# Mutating a helical minibinder against sigma-70

The target is RNA polymerase subunit sigma-70, possibly just one domain of it.

Target sequence: MTDRDDIQMLQRSVTQPTAFDALFVRHHAAIRRYLAARTRDLAVAEDLAAETFLRAFAARATFRDQGHGVRAWLFQIATNLLRDHARSSARRTRDPSLDLSQGGDAAPPALPTDPALEAVLRQLPHEQLEALLLHAWADLTYQEIATVLDVRVGTVRSRLHRARAHLTRALAAPEHVHPTSTPQRSSS

Starting binder, 67 residues: DDDDDDDDSEEELERLRRRFGEEFGEIMREFERSGGNSRRARARMRRKLRRLMRFYDDEFARLRRLQ

Structure prediction before any mutation:
């Protein structure tokens, strides 16, 4: 339902640019949230989110639905920008004079969300977090995630399984685990 | 009483979303008018969008707390 509405808005935006405004309003928070969780730098996330929507707007007339909705397309653009940023960030870390972000490697609070959830998300390896957020926040199918990330579907399935297992254990159901019944057994 | 409070908060959220979309649209119109391909125009629009999103992110969070 939402995917079909988004496609209609995007199609209208080719002749009525203001129709794109609704796509921006609808998706900007999810895009920013994804980018903030991935970069752990709110200022960088806002810059990448702005670039995501500039690219999407500029390309709106050339969008071709290859089995993906507009949401998947937006997150694909954002993920590509994350890859570019990671390369540039590695270079800036080696040359601090290029780093204009507010925090170096310190992880500022990325989201105005449940602190317990945020802490658990920060524990996930980058690949698991990425797959989790694309599935949970972008509502992408496993095949779409595999395409966006350039990995096999089995890899996506494995990453999501491990991410869910981690979330379940970290947020422990009361019937299985006391809050700290085995503290410090795992060092990670 | 609860319904009245929820209606006021929804009206403010809707008003904020409308302003946010309108300001985004003005930035896009400027971007298109400048040719869209200029590196200078693109950099300027990115900075405007970044400021717009940051400003309204705080307002969305504030309004959520009032519900």
């Amino acid at each position: 339902m939402t995917d079909r509405d988004d496609i209609q808005m995007l199609q209208r935006s080719v002749t009525q640019p203001t129709a794109f405004d609704a796509l921006f309003v609808r998706h900007h928070a999810a895009i920013r949230r994804y980018l903030a969780a991935r970069t752990r730098d709110l200022a960088v996330a806002e810059d990448l989110a702005a670039e995501t929507f500039l690219r999407a707007f500029a390309a709106r007339a050339t969008f071709r639905d290859q089995g993906h909705g507009v949401r998947a397309w937006l997150f694909q653009i954002a993920t590509n920008l994350l890859r570019d940023h990671a390369r540039s960030s590695a270079r800036r870390t080696r040359d601090p004079s290029l780093d204009l972000s507010q925090g170096g490697d310190a992880a500022p609070p990325a989201l105005p969300t449940d602190p317990a959830l945020e802490a658990v998300l920060r524990q996930l390896p980058h690949e698991q977090l990425e797959a989790l957020l694309l599935h949970a926040w972008a509502d992408l199918t496993y095949q779409e995630i595999a395409t966006v990330l350039d990995v096999r579907v089995g890899t996506v399935r494995s990453r999501l399984h491990r991410a869910r297992a981690h979330l379940t254990r970290a947020l422990a159901a009361p019937e299985h685990v006391h809050p700290t019944s085995t503290p410090q057994r795992s060092s990670s | 009483d609860d319904d009245d409070d929820d209606d006021d908060s929804e009206e403010e959220l809707e008003r904020l979303r409308r302003r946010f979309g309108e300001e985004f649209g003005e930035i896009m119109r400027e971007f298109e008018r400048s040719g869209g391909n200029s590196r200078r125009a693109r950099a300027r629009m990115r900075r405007k969008l970044r400021r717009l999103m940051r400003f309204y992110d705080d307002e969305f969070a504030r309004l959520r707390r009032l519900q």

The binder lays two helices against a helical surface of the target. Its Phe20, Phe24, Met28, Phe31, Met45, Leu49 and Met53 cover a largely hydrophobic patch that includes target Phe20, Phe24, Ala50, Leu54 and Phe57. Around it, binder arginines pair with target Glu46, Asp47 and Glu51, while binder Glu32 and Asp57 pair with target Arg60 and Arg32, respectively.

All structures and binding effects here are predicted by computation, not measured in a laboratory. Each variant is built on the current lead, initially the starting design, and compared with it. Mutations are always in the binder.

## Lysine in place of Arg46 and Arg50, threonine in place of Ala61

Binder Arg46 forms salt bridges with target Asp47 and Glu51 and touches Leu54. Binder Arg50 rests against target Glu46 and Asp47, and Ala61 makes no lasting contact.

Predicted affinity rises, and this variant becomes the current lead. Lys46 keeps both bridges and also reaches target Ala50, Lys50 gains a bridge to target Asp47, and Thr61 stays off the interface. Lysine may fit this acidic patch better, though no single mutation can take the credit.

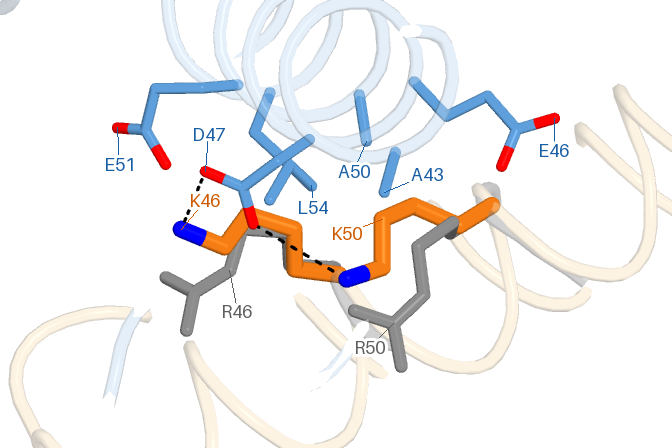
Lysines at 46 and 50 near target Glu46, Asp47 and Glu51, with old side chains gray, new ones orange and target residues blue. In every panel, a dashed line is a polar contact in that particular model; a bond that most other predictions lack is treated as absent in the text.

## Tyrosine in place of Lys46, valine in place of Leu49, glutamine in place of Asp57

Binder Lys46 bridges to target Asp47 and Glu51, and Asp57 to target Arg32. Binder Leu49 sits against target Phe24, Ala50 and Leu54.

Predicted binding is much weaker, and the binder has no reliable placement. Removing both charges while shortening a central hydrophobic side chain probably costs too much at once.

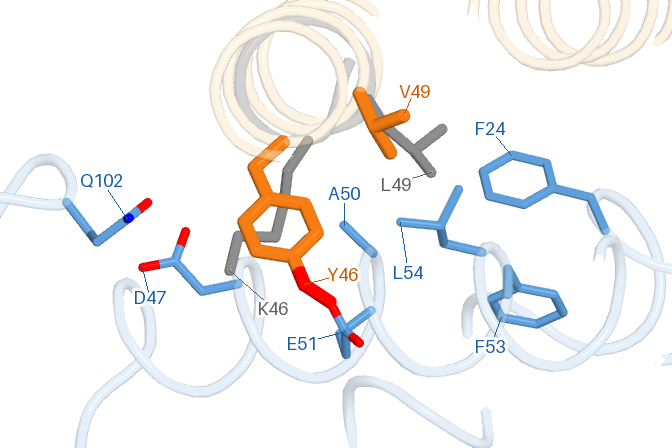
Tyr46 and Val49 with target Phe24, Asp47, Glu51 and Leu54.

## Valine in place of Phe20, lysine in place of Phe24 and Arg54

Binder Phe20 touches target Phe24, Val25 and His28, while binder Phe24 touches target Phe20, Asp21 and Phe24. Binder Arg54 pairs with target Glu46.

The predicted effect is strongly negative, leaving no trustworthy model of the complex. A charged lysine among the target's aromatic rings is a plausible cause, but this variant cannot separate the three mutations.

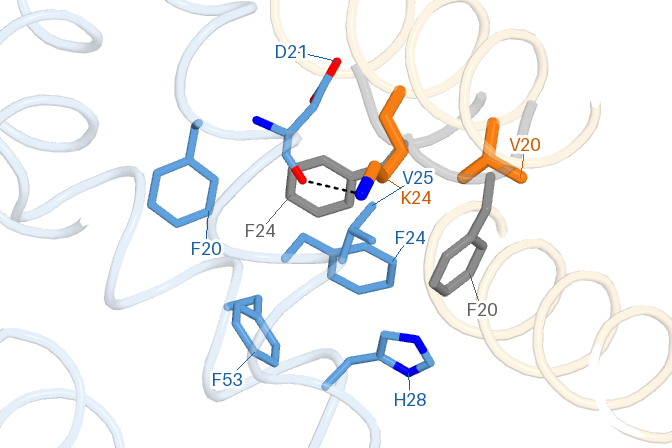
Lys24 and Val20 with target Phe20, Asp21, Phe24 and His28.

## Asparagine in place of Asp58

Binder Asp58 only grazes target Pro108. Predicted affinity is essentially unchanged, so the current lead stays. Asn58 has no persistent partner, suggesting that the charge at this peripheral position matters little.

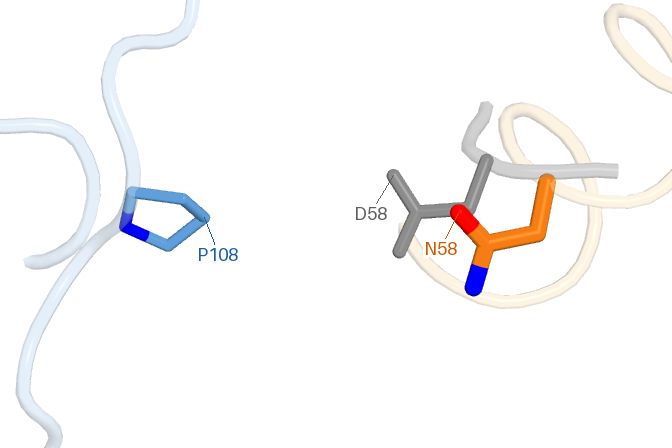
Asn58 with target Pro108.

## Leucine in place of Phe20, proline in place of Lys46, valine in place of Asp57

Binder Phe20 lies against target Phe24, Val25 and His28. Binder Lys46 and Asp57 supply salt bridges to the target's acidic patch and Arg32, respectively.

This is a far poorer predicted binder. Leu20 keeps target Phe24 and His28, Pro46 touches only target Leu54, and Val57 meets target Arg32 without a charge to offer. Besides losing its bridges, position 46 may now distort the helix, since proline cannot donate a backbone hydrogen bond.

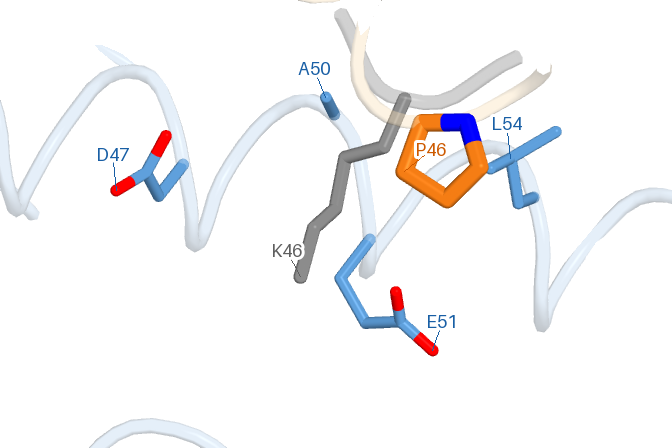
Pro46 with target Asp47, Ala50, Glu51 and Leu54.

## Valine in place of Phe20

Here the binder ring that spans target Phe24, Val25 and His28 is the only thing replaced.

Predicted affinity rises sharply, and the variant becomes the current lead. Val20 touches only target Phe24, but elsewhere binder Arg42 gains contact with target Leu54, and binder Leu52 with target Phe24. The smaller side chain may let the helices settle more snugly. Valine is therefore unlikely to explain the earlier drop when it came with Lys24 and Lys54.

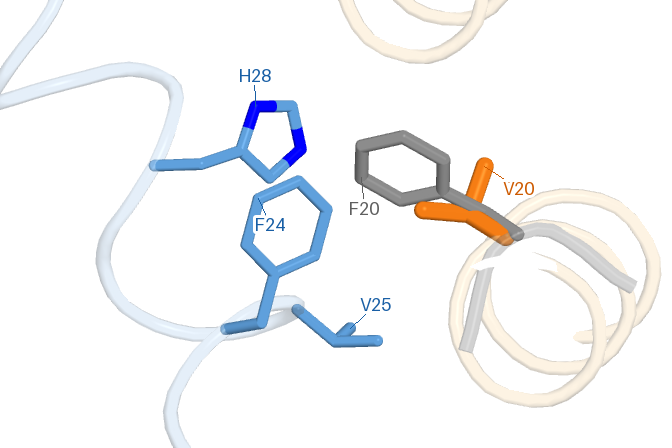
Val20 with target Phe24, Val25 and His28.

## Serine in place of Val20

Binder Val20 rests on target Phe24. With serine, predicted binding is weaker. Ser20 merely brushes target Phe24 and Val25, so smallness alone seems insufficient: the position apparently needs enough nonpolar surface to meet the ring.

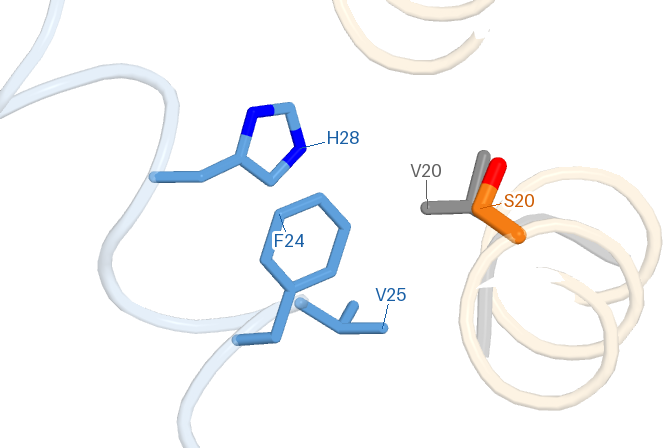
Ser20 with target Phe24, Val25 and His28.

## Aspartate in place of Phe24, serine in place of Leu49, tyrosine in place of Arg54

Binder Phe24 and Leu49 both contact target Phe24 and its neighbors, and binder Arg54 bridges to target Glu46.

Predicted affinity falls steeply, and no dependable binding arrangement emerges. Two hydrophobic contacts turn polar, a salt bridge becomes impossible, and the new aspartate could repel target Asp21. Any of these may contribute.

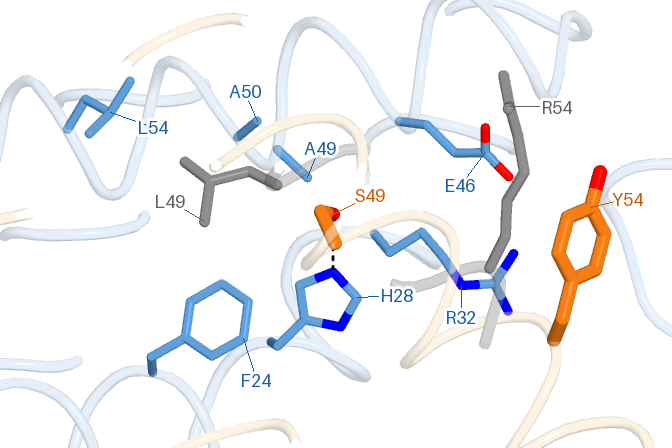
Ser49 and Tyr54 with target Phe24, Glu46, Ala50 and Leu54.

## Serine in place of Arg17 and Gly25, aspartate in place of Met45

Binder Arg17 touches target Val25, Gly25 just reaches target Asp21, and Met45 leans on target Leu54.

The predicted effect is neutral, and the mutations are not kept. Ser17 nearly loses target Val25, Ser25 hydrogen-bonds to target Asp21, and Asp45 still touches target Leu54. Binder Phe31 also picks up target Ala58. Either these positions are tolerant or gains and losses cancel.

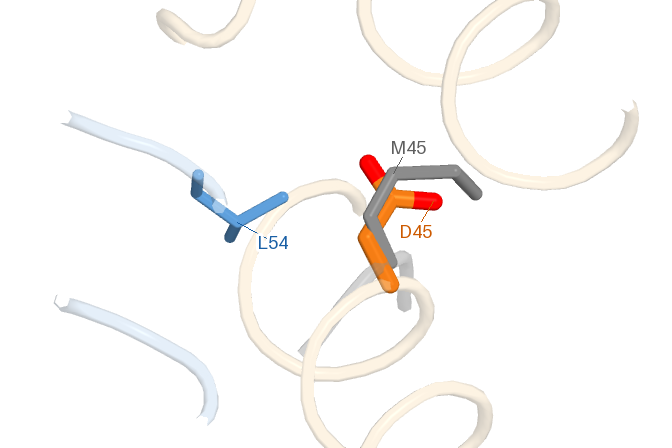
Asp45 with target Leu54.

## Alanine in place of Gly21, phenylalanine in place of Leu49, serine in place of Tyr56

Binder Gly21 skims target Asp21 and Val25, Leu49 contacts target Phe24, Ala50 and Leu54, and Tyr56 lies against target His28.

Predicted binding is far weaker. Ala21 touches target Asp21 and Ser56 hydrogen-bonds to target His28, but Phe49 loses target Phe24. Binder Val20 and Met53 gain contacts, while Arg42 loses target Leu54. One reading is that a bulky ring at 49 shifts the interface unfavorably.

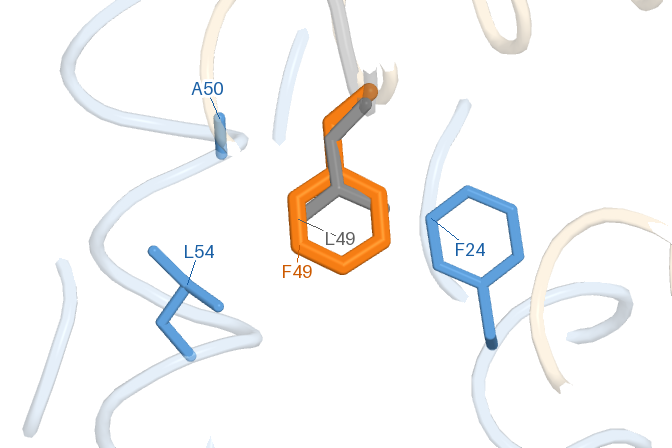
Phe49 with target Phe24, Ala50 and Leu54.

## Asparagine in place of Phe24, histidine in place of Arg42, isoleucine in place of Asp57

Binder Phe24 contacts target Phe20, Asp21 and Phe24. Binder Arg42 bridges to target Glu51 and touches Leu54, close to the like charge of Arg55. Binder Asp57 pairs with target Arg32.

The result is a poorer predicted binder. Asn24 hydrogen-bonds to target Asp21 and keeps Phe24 but loses Phe20. His42 hydrogen-bonds to target Glu51, and Ile57 still touches target Arg32. Binder Met28 reaches target Phe20 and Phe53, perhaps only partly making up for the missing ring and salt bridges.

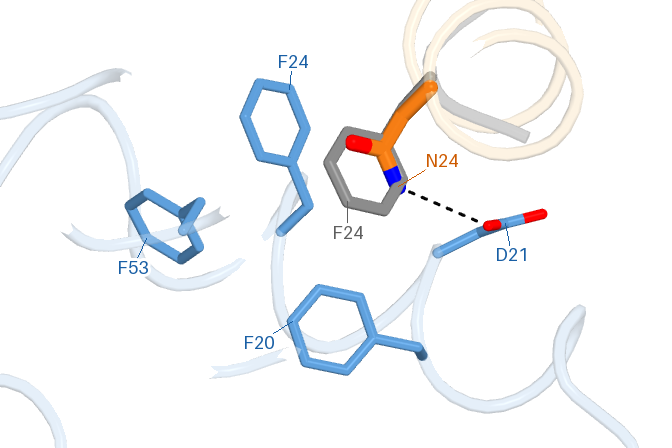
Asn24 with target Phe20, Asp21, Phe24 and Phe53.

## Isoleucine in place of Arg17 and Leu49, proline in place of Lys46

Binder Arg17 touches target Val25, Leu49 sits in the hydrophobic patch, and Lys46 bridges to target Asp47 and Glu51.

Predicted affinity falls a long way. Both isoleucines keep their predecessors' partners, whereas Pro46 retains only target Leu54. Binder Phe24 gains target Phe53, and binder Arg42 loses target Leu54. Proline is again the likeliest cause, although it is never tested alone.

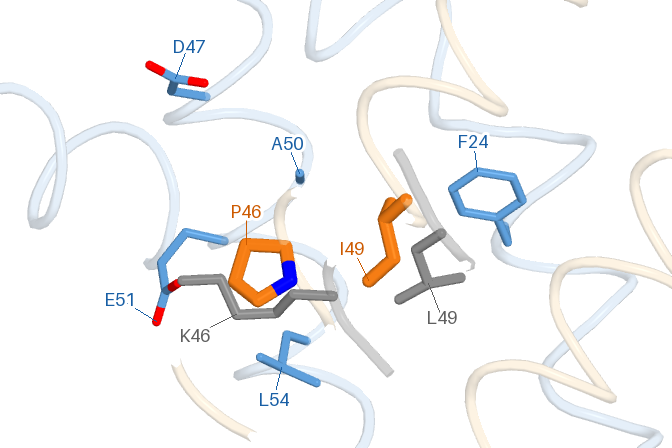
Pro46 and Ile49 with target Phe24, Asp47, Glu51 and Leu54.

## Methionine in place of Phe31, phenylalanine in place of Leu52, histidine in place of Tyr56

Binder Phe31, Leu52 and Tyr56 contact target Leu54, Phe24 and His28, respectively.

The predicted effect is heavily negative, and the binder's position becomes uncertain. With no reliable contacts to inspect, the cause is unclear, though hydrophobic side chains are not necessarily interchangeable where shape matters.

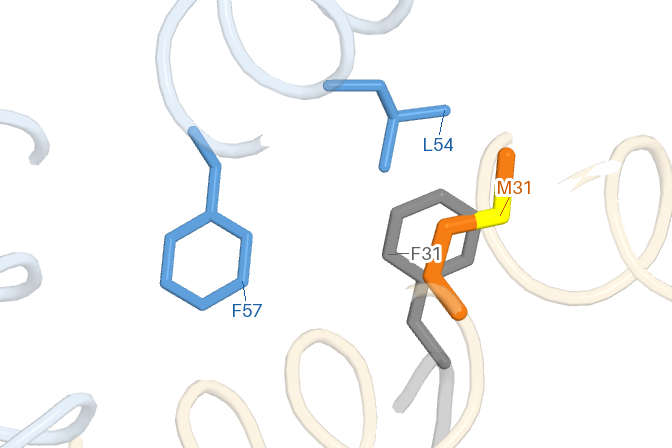
Met31 with target Leu54 and Phe57.

## Tryptophan in place of Met28, tyrosine in place of Lys46, isoleucine in place of Arg64

Binder Met28 nestles against target Leu54 and Phe57, Lys46 pairs with target Asp47 and Glu51, and Arg64 hardly reaches target Pro112.

This variant is a much poorer predicted binder, with no convincing docked structure. Tryptophan may crowd the patch, and tyrosine cannot replace the lysine's charge.

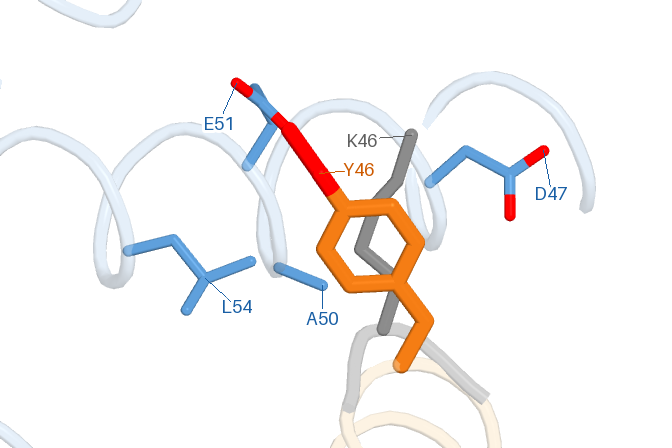
Tyr46 with target Asp47, Ala50, Glu51 and Leu54.

## Tyrosine in place of Phe60

Binder Phe60 has no regular partner on the target. Predicted binding stays about the same, and the current lead stands. Tyr60 also stays clear, so its added hydroxyl presumably has nothing to engage.

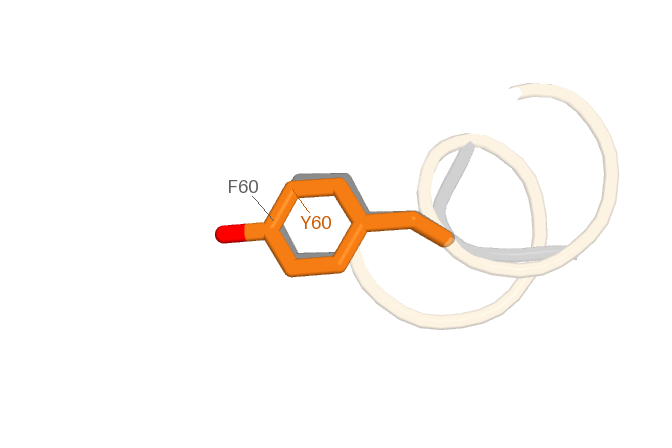
Tyr60, with no target residue close enough to draw.

## Arginine in place of Asp57

Binder Asp57 forms a salt bridge with target Arg32. Reversing the charge leaves predicted affinity about level, and the mutation is not kept.

Arg57 touches target Arg32 and Leu42, despite the nearby like charge. The bridge may be worth little, or the new contact may compensate. Either way, losing it seems a weak explanation for the earlier drops involving position 57.

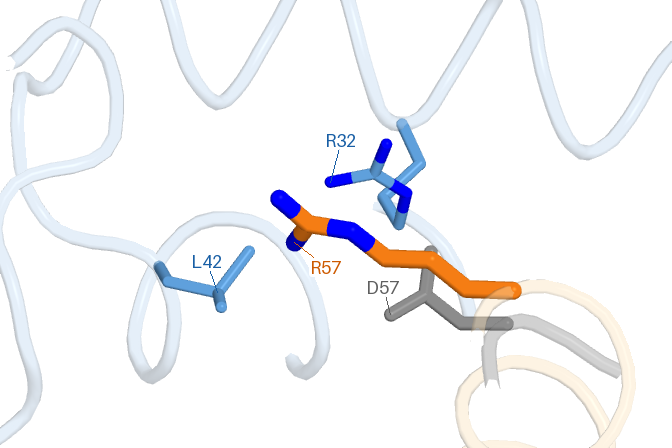
Arg57 with target Arg32 and Leu42.

## What the target wants from a binder

The best design carries valine in place of Phe20, lysine in place of Arg46 and Arg50, and threonine in place of Ala61. Its predicted binding is much stronger than the starting design's, and its interface is modelled with confidence.

Final sequence: DDDDDDDDSEEELERLRRRVGEEFGEIMREFERSGGNSRRARARMKRKLKRLMRFYDDEFTRLRRLQ

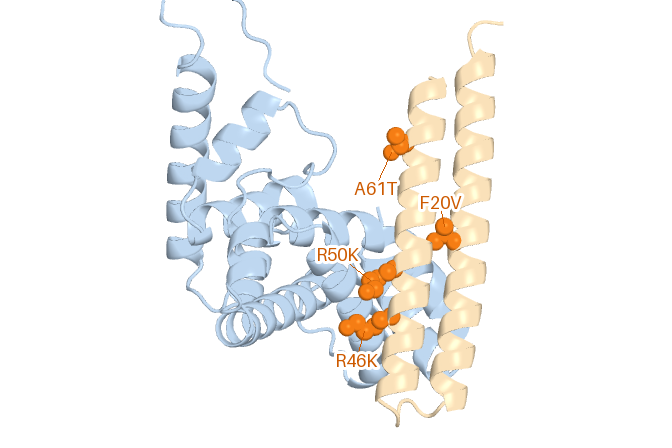
The final complex, with the target pale blue, the binder pale orange and the mutated side chains as orange spheres.

The predictions favor a closely fitted hydrophobic center over target Phe24, Ala50, Leu54 and Phe57. The clearest evidence is at binder position 20, where small, nonpolar valine beats both phenylalanine and serine. They also favor keeping binder Phe24, Met28, Phe31, Leu49, Leu52 and Tyr56, although these are only changed in combinations.

Beside that center, the predictions favor positive side chains facing target Glu46, Asp47 and Glu51: lysines at binder positions 46 and 50, with Arg42 and Arg54 retained. Binder positions 57, 58 and 60 tolerate the single mutations tried.

The changes to avoid, judging from variants with several mutations, are proline or tyrosine at 46, polar or charged residues at 24, and extra bulk at 28, 49 or 52.